The antibody Fv described here covers a surface of a Streptomyces PqqD family protein where largely hydrophobic helices meet strands and loops bearing aromatic, polar and acidic side chains. None of these binders has been made or assayed; all structures and binding effects are predictions.

Target: MPLLQLTERTAFDPADGAGILLGGSQGDYFELNPVATLMLQAALRYDTAEEAVSHLRERIDASEDTLREGLADLTAQLAEKRLAEPGRTPTSSS

Starting Fv: VH: QVQLVQSGAEVKKPGASVKVSCKAFGYTFTFYITHWVRQAPGQGLEWVGWIIAALRATNYAQKFQGRVTMTRDTSISTAYMELSRLRSDDTAVYYCARDDSFLSAQIIWGQGTMVTVSS VL: DIQMTQSPSSVSASVGDRVTIACRASESIGEYLNWYQQRPGKAPQLLIYAAKFLESGVPSRFSGSGSGTDFTLTINSLQPEDFATYYCQQHRKEPYTFGGGTKLEIK

Here is the predicted structure of the unmutated complex.
Amino acid sequence: MPLLQLTERTAFDPADGAGILLGGSQGDYFELNPVATLMLQAALRYDTAEEAVSHLRERIDASEDTLREGLADLTAQLAEKRLAEPGRTPTSSS
Amino acid sequence: QVQLVQSGAEVKKPGASVKVSCKAFGYTFTFYITHWVRQAPGQGLEWVGWIIAALRATNYAQKFQGRVTMTRDTSISTAYMELSRLRSDDTAVYYCARDDSFLSAQIIWGQGTMVTVSS
Amino acid sequence: DIQMTQSPSSVSASVGDRVTIACRASESIGEYLNWYQQRPGKAPQLLIYAAKFLESGVPSRFSGSGSGTDFTLTINSLQPEDFATYYCQQHRKEPYTFGGGTKLEIK
Repeated sequence: MPLLQLTERTAFDPADGAGILLGGSQGDYFELNPVATLMLQAALRYDTAEEAVSHLRERIDASEDTLREGLADLTAQLAEKRLAEPGRTPTSSS
Repeated sequence: QVQLVQSGAEVKKPGASVKVSCKAFGYTFTFYITHWVRQAPGQGLEWVGWIIAALRATNYAQKFQGRVTMTRDTSISTAYMELSRLRSDDTAVYYCARDDSFLSAQIIWGQGTMVTVSS
Repeated sequence: DIQMTQSPSSVSASVGDRVTIACRASESIGEYLNWYQQRPGKAPQLLIYAAKFLESGVPSRFSGSGSGTDFTLTINSLQPEDFATYYCQQHRKEPYTFGGGTKLEIK
């Protein structure tokens, strides 16, 4: 289960590297810059912040702490706008 | 408080260079696109280029290619635009702007920097 | 480069009027169009993004429409604070070119 899942009425198109989010009950529209697009793609793909940050370090010139803060901020903004939520089934290590 | 603060006005002679700074406050500078836009007195807006600090990436309008260089210093959250081989038609207010593409939902503009090129 | 043609270049109008400003792109830009307002001596301010969505805090008397090559900004019931210069800008393809501007003046 990835870090984030888009909500049912939210669509994400990564476009040519500057992605688009459409969603919410009011048909809200958001353009993502290339950095935010990479972060969202990683959050939708990887199960843990550690994995997502490791991947993002290969593409983004920022510290692990800065990337971790950016992912947390993106997650909070998406949750506030009801565009995404944390993965529903946690990854088990047991 | 999110804002961009630019360096002060400059007066230059033809053939010189100018370097304008744009310091970011209140957001993670490295994650956003910083655009540069200029406006000659009494004229419209003209896009110069952009820089993405986190990707070490730039893109310049063709008319400025070879004369403009955009750089950054992430340790002080500052973007720079340097324009060389100045001529009188480079006289303009130069703006930096952060786009609203990281879900913050606002474009933030610097106050502008007047660059005057005269003999 | 994608050329952006705005019309009219200026318009005189009275408070309460409805004003329409046109912007045409030299090739299809989809909906990658912004509208800006610039008051004298100030930096531009975003009004509308993606051709039709209002930026936060922008009054509902502003609206945008269009797709492809033909775009319109409409101001319903003009207010004194709306007298400014308006610019369209495409961001489909670098360079992100602006229209020539439309100066809206009080009659």

Binder residues carry H: for the heavy chain or L: for the light chain, and unprefixed residues belong to the target. Numbering is sequential along each chain. Each design is made from and compared with the incumbent, the best design so far.

What does L:H91R do in CDR-L3?

Prediction: Predicted binding is reduced. The histidine grazes E31, whereas the arginine finds no stable contact, despite a charge that could pair with the glutamate. The starting Fv remains the incumbent.

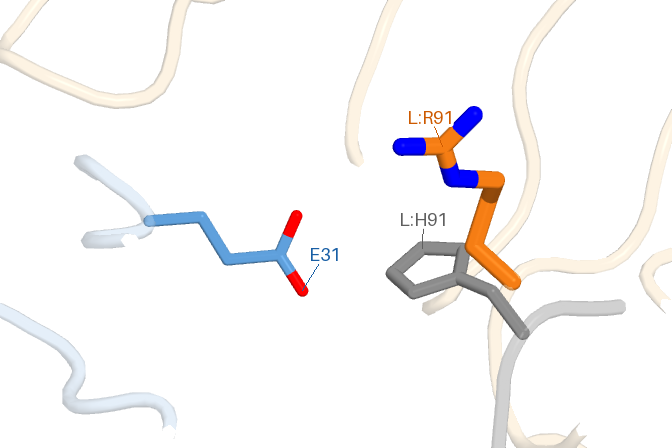
L:H91R beside E31, with the old side chain gray, the new one orange and target residues blue. The close-ups each come from a single predicted structure, whose polar contacts are dashed; only those that persist from model to model count as bonds in the text.

How does H:A54G + H:S101R, in CDR-H2 and CDR-H3, fare?

Prediction: Predicted affinity increases, and this design becomes the incumbent. H:G54 keeps alanine's backbone hydrogen bond with D61. H:S101 packs against L32 and N33 and bonds to the N33 backbone, while arginine only brushes N33. These contacts do not explain the gain, and neither mutation can be credited alone.

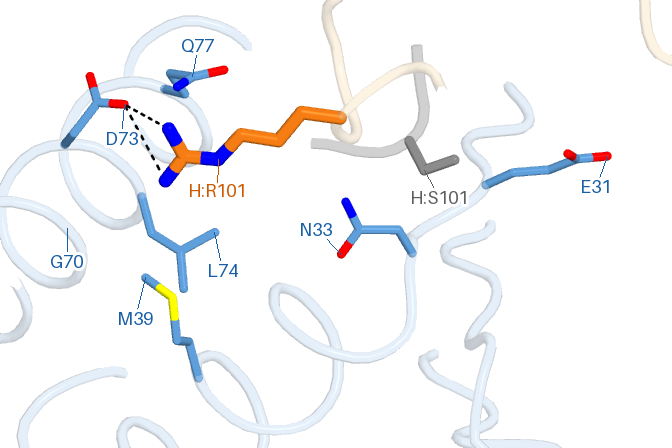
H:S101R with nearby target residues, including E31, N33 and D73.

What follows from H:I52H + H:R101S?

Prediction: Predicted affinity is much lower. In CDR-H2, H:I52 rests on P34, and histidine reaches both P34 and V35. The restored serine only skims E31 and does not recover its bond with N33. A polar ring may suit this hydrophobic patch poorly, though the pair does not isolate that effect.

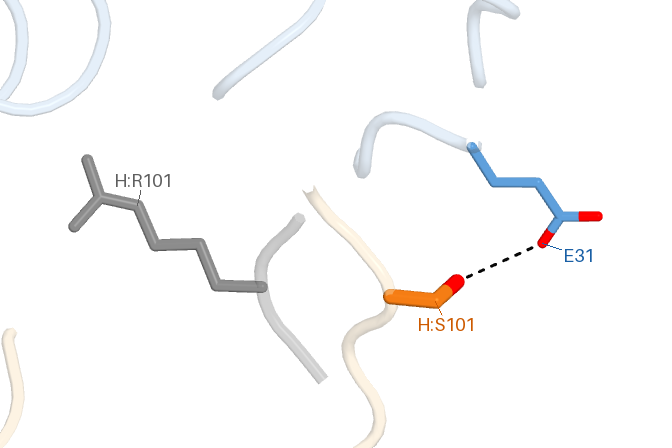
H:R101S near E31, with the old binder laid onto the new pose.

What happens with H:T30W + H:G54L, which enlarges side chains in CDR-H1 and CDR-H2?

Prediction: The pair is predicted to be strongly deleterious. Threonine makes only glancing contacts, while tryptophan lies against M39, T66, L67 and G70, and neighboring H:F31 loses T66 and L67. H:L54 adds contact with I60 and keeps the D61 bond. Tryptophan may compete for the phenylalanine's site, but either mutation could be responsible.

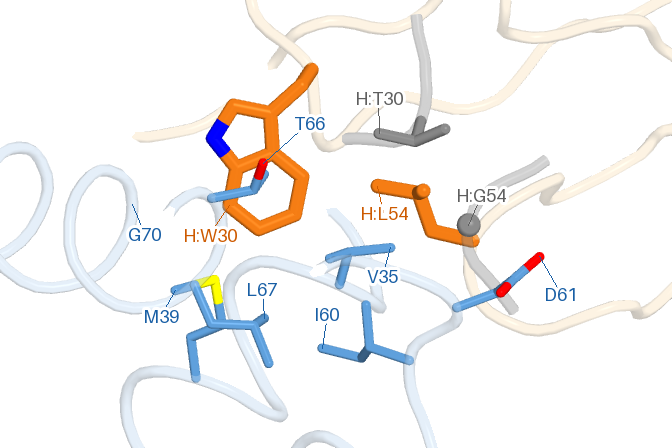
H:T30W + H:G54L near M39, I60, D61, T66 and L67, with the old binder laid onto the new pose.

Within CDR-H3, what is the effect of H:D99H + H:R101L?

Prediction: Predicted affinity decreases. Histidine loses the aspartate's light touch on N33. Leucine bonds to the N33 backbone and reaches A36, D73 and L74, but H:F102 loses L74, H:L103 loses F30 and H:I33 loses P34. The new packing may come at the expense of existing contacts.

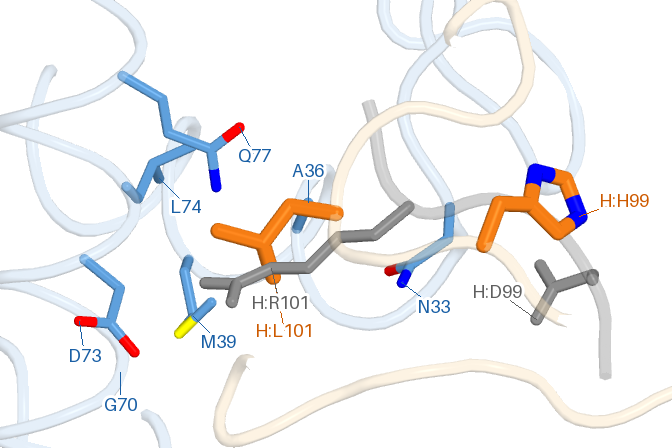
H:D99H + H:R101L among target residues including N33, A36, D73 and L74.

How does H:T30I alone compare with the incumbent?

Prediction: Predicted binding is greatly reduced. Threonine lightly touches V35, D61 and A62, and isoleucine is similarly peripheral at D61 and T66. Elsewhere, H:L55 loses I60, while H:R56 and H:F102 gain packing. These small shifts do not readily explain so large an effect.

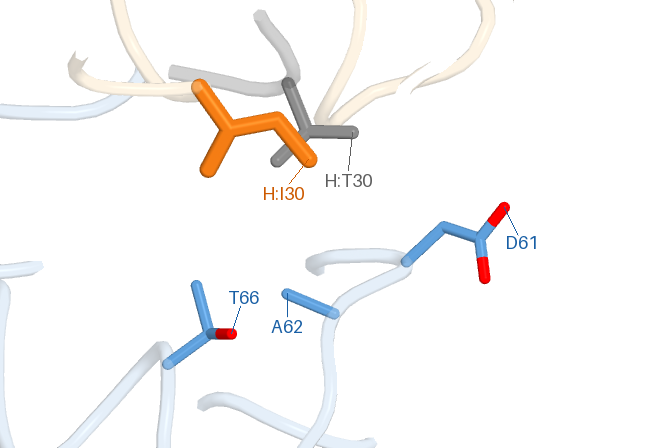
H:T30I beside D61, A62 and T66.

What does H:A57E + H:R101N + L:H91Y do?

Prediction: Predicted binding is improved, and all three mutations carry forward. Asparagine packs against N33, which arginine only brushes. Position H:57 has no lasting target contact before or after, and L:Y91 grazes E31 as histidine does. H:F102 gains F30 and K81, while H:L103 gives up F30 and L78. A closer fit at N33 may help, but the contributions cannot be separated.

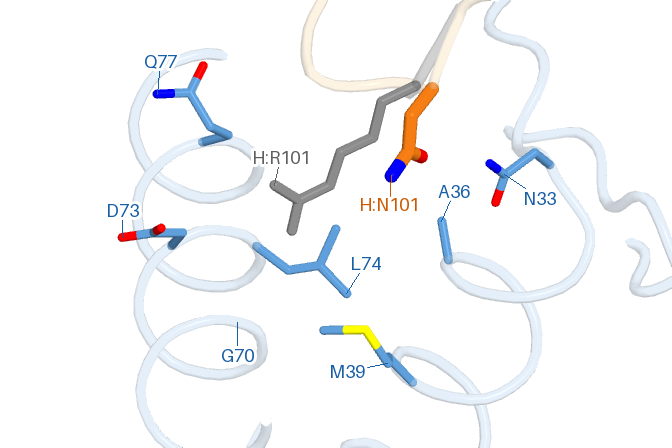
H:R101N with target residues including N33, A36 and M39.

What if H:N101G then removes the side chain at that position?

Prediction: The mutation is predicted to be beneficial, giving a new incumbent. Glycine trades packing against N33 for a backbone-to-backbone hydrogen bond with it. H:F102 moves from F30, L78 and K81 to A36 and M39, and H:L103 regains F30. Glycine may let the loop settle more comfortably. The bond is unlikely to be the whole reason, since serine and leucine also form it in lower-ranked designs.

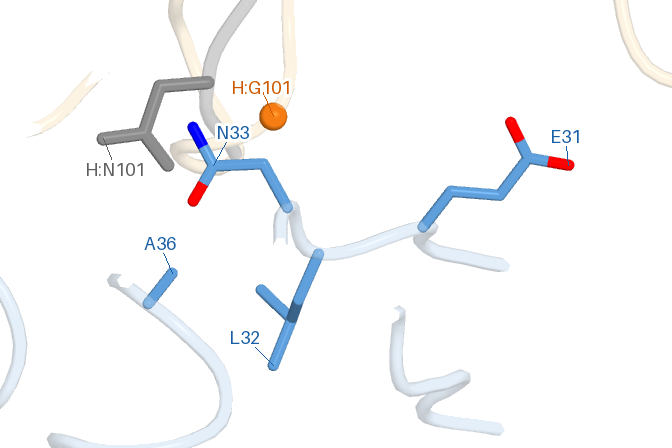
H:N101G beside E31, L32, N33 and A36.

How does H:T28N + H:F31I + H:G54Y fare?

Prediction: Predicted affinity decreases sharply. In the incumbent, H:T28 skims T66, H:F31 nestles among V35, M39, T66, L67 and G70, and H:G54 bonds with D61. The mutant cannot be placed reliably on the target, so its contacts offer no explanation.

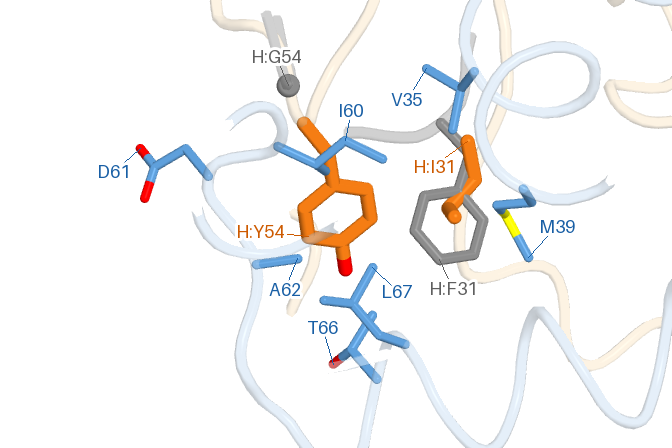
H:F31I + H:G54Y with target residues including V35, M39, D61 and T66.

What does H:G54L do by itself?

Prediction: Predicted affinity is far lower. Leucine keeps the backbone bond with D61 and adds packing against I60, but framework residue H:R72 loses its salt bridge to D61. Bulk here may disturb the charge pairing around that aspartate, at a cost that the added hydrophobic contact does not repay.

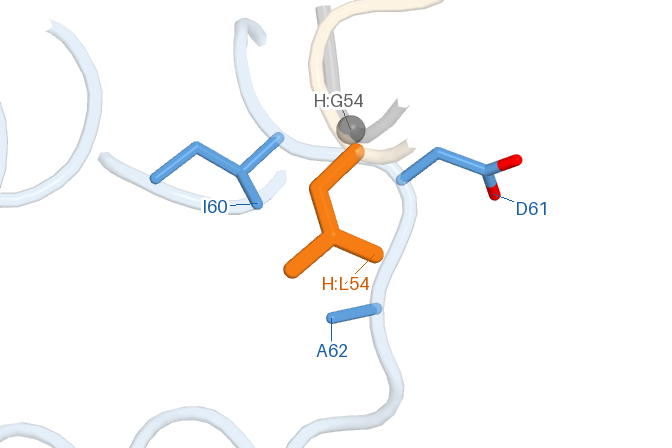
H:G54L beside I60, D61 and A62.

What results from H:A53Y + H:G101R?

Prediction: This combination is predicted to be deleterious. H:A53 only grazes D61, while tyrosine lies against A62. Arginine forms a salt bridge with E31 in place of glycine's backbone bond with N33. Meanwhile, H:I33 and H:I52 both lose P34, and H:L55 loses L38. Those losses plausibly outweigh the new charge pair.

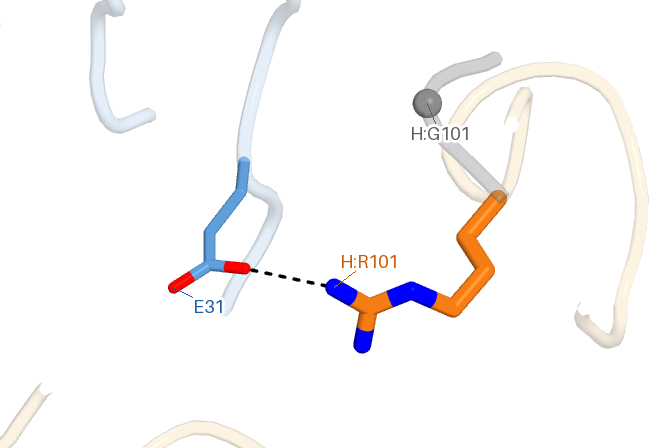
H:G101R near E31, with the old binder laid onto the new pose.

What happens when H:G54A + H:G101S restores two starting residues?

Prediction: Predicted binding is reduced. Alanine retains the D61 backbone bond. Serine contacts and hydrogen-bonds to N33, though no longer backbone to backbone. H:L55 loses L38 and H:L103 loses L74, suggesting that even small side chains at one or both sites can loosen neighboring packing.

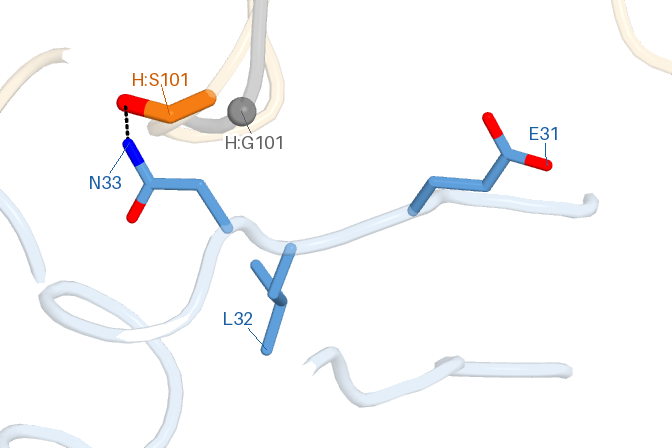
H:G101S beside E31, L32 and N33.

Taken alone, how does H:F31I affect the interface?

Prediction: It is predicted to be highly deleterious. Of phenylalanine's contacts across the helices, isoleucine keeps only V35. The backbone hydrogen bond to N33 disappears, the binder shifts its pose, and H:D99 also loses its bond to N33. A shorter, branched side chain seems unable to fill the ring's space.

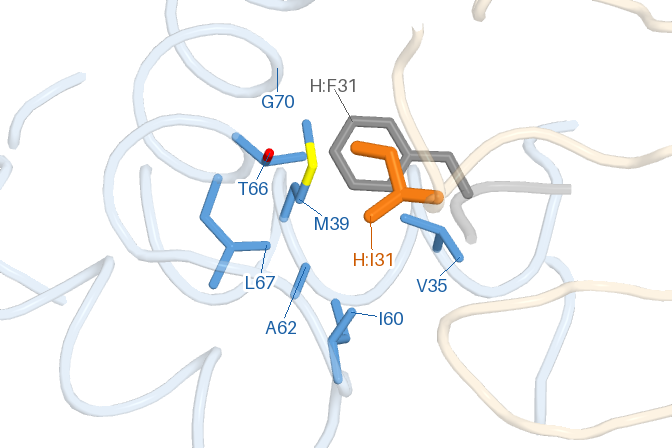
H:F31I among target residues including V35, M39, T66, L67 and G70.

And what about H:F31L?

Prediction: Predicted affinity again decreases steeply. Leucine preserves the N33 bond and packing with V35, M39 and T66, but misses L67 and G70. H:G101 also loses its backbone bond with N33. Both substitutions suggest that this site needs phenylalanine's reach and shape as well as its hydrophobicity.

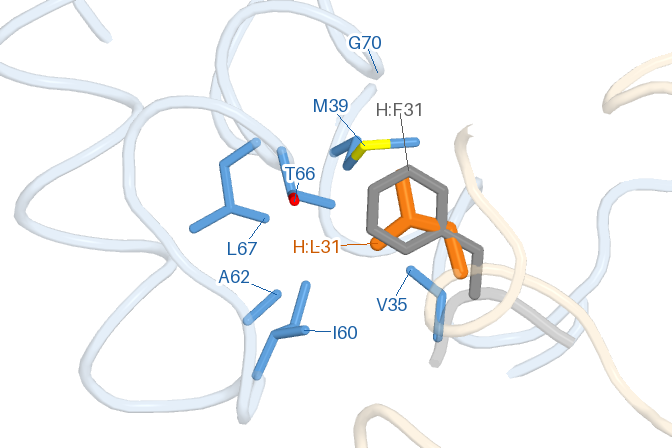
H:F31L among target residues including V35, M39, T66, L67 and G70.

In CDR-L1, what does L:Y32R do?

Prediction: Predicted binding is essentially unchanged, and the incumbent stays. Tyrosine and arginine each make only light contact with I20 and E31, which may be why the exchange matters little.

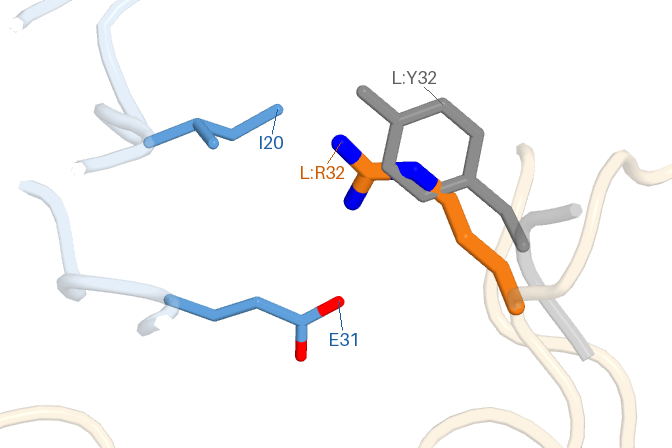
L:Y32R beside I20 and E31.

The best design overall is the starting Fv with H:A54G + H:A57E + H:S101G + L:H91Y. Its predicted affinity is much higher than that of the start, and its interface is modelled with confidence.

Best design: VH: QVQLVQSGAEVKKPGASVKVSCKAFGYTFTFYITHWVRQAPGQGLEWVGWIIAGLRETNYAQKFQGRVTMTRDTSISTAYMELSRLRSDDTAVYYCARDDGFLSAQIIWGQGTMVTVSS VL: DIQMTQSPSSVSASVGDRVTIACRASESIGEYLNWYQQRPGKAPQLLIYAAKFLESGVPSRFSGSGSGTDFTLTINSLQPEDFATYYCQQYRKEPYTFGGGTKLEIK

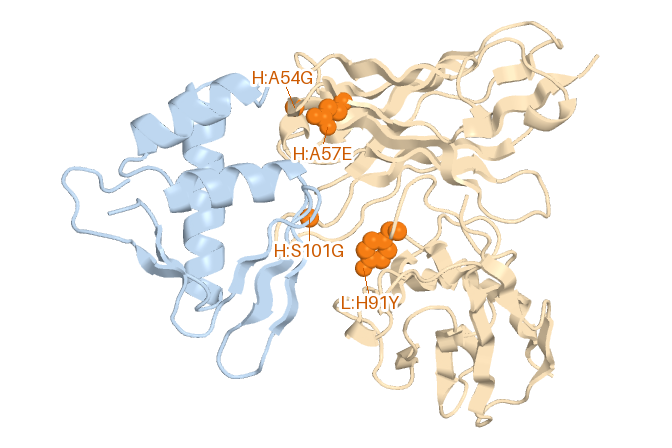
The whole final complex, with the target pale blue, the binder pale orange and side chains that differ from the start as orange spheres.

Against this target, the predictions favor hydrophobic anchors supported by very small loop residues. H:31 needs phenylalanine, among the residues compared, to span V35, M39, T66, L67 and G70. H:F102 and H:L103 cover adjoining hydrophobic surface, H:I33 and H:I52 rest on P34, and H:L55 meets V35, L38 and I60. Glycine is favored at H:54 and H:101, where the backbone bonds to D61 and N33, respectively. H:R56 and H:R72 supply positive charge for D61, while H:D99 hydrogen-bonds to N33 and H:S104 to Q77. On the light chain, L:Y49, L:A50 and L:F53 gather around Y29, and L:Y91 hydrogen-bonds to E31.

The predictions disfavor aliphatic replacements at H:31, larger hydrophobic residues at H:30 and bulk at H:54. Arginine near E31 brings no predicted gain at L:32 or L:91, and an added contact is generally a poor trade when it disturbs the packing and bonds already in place.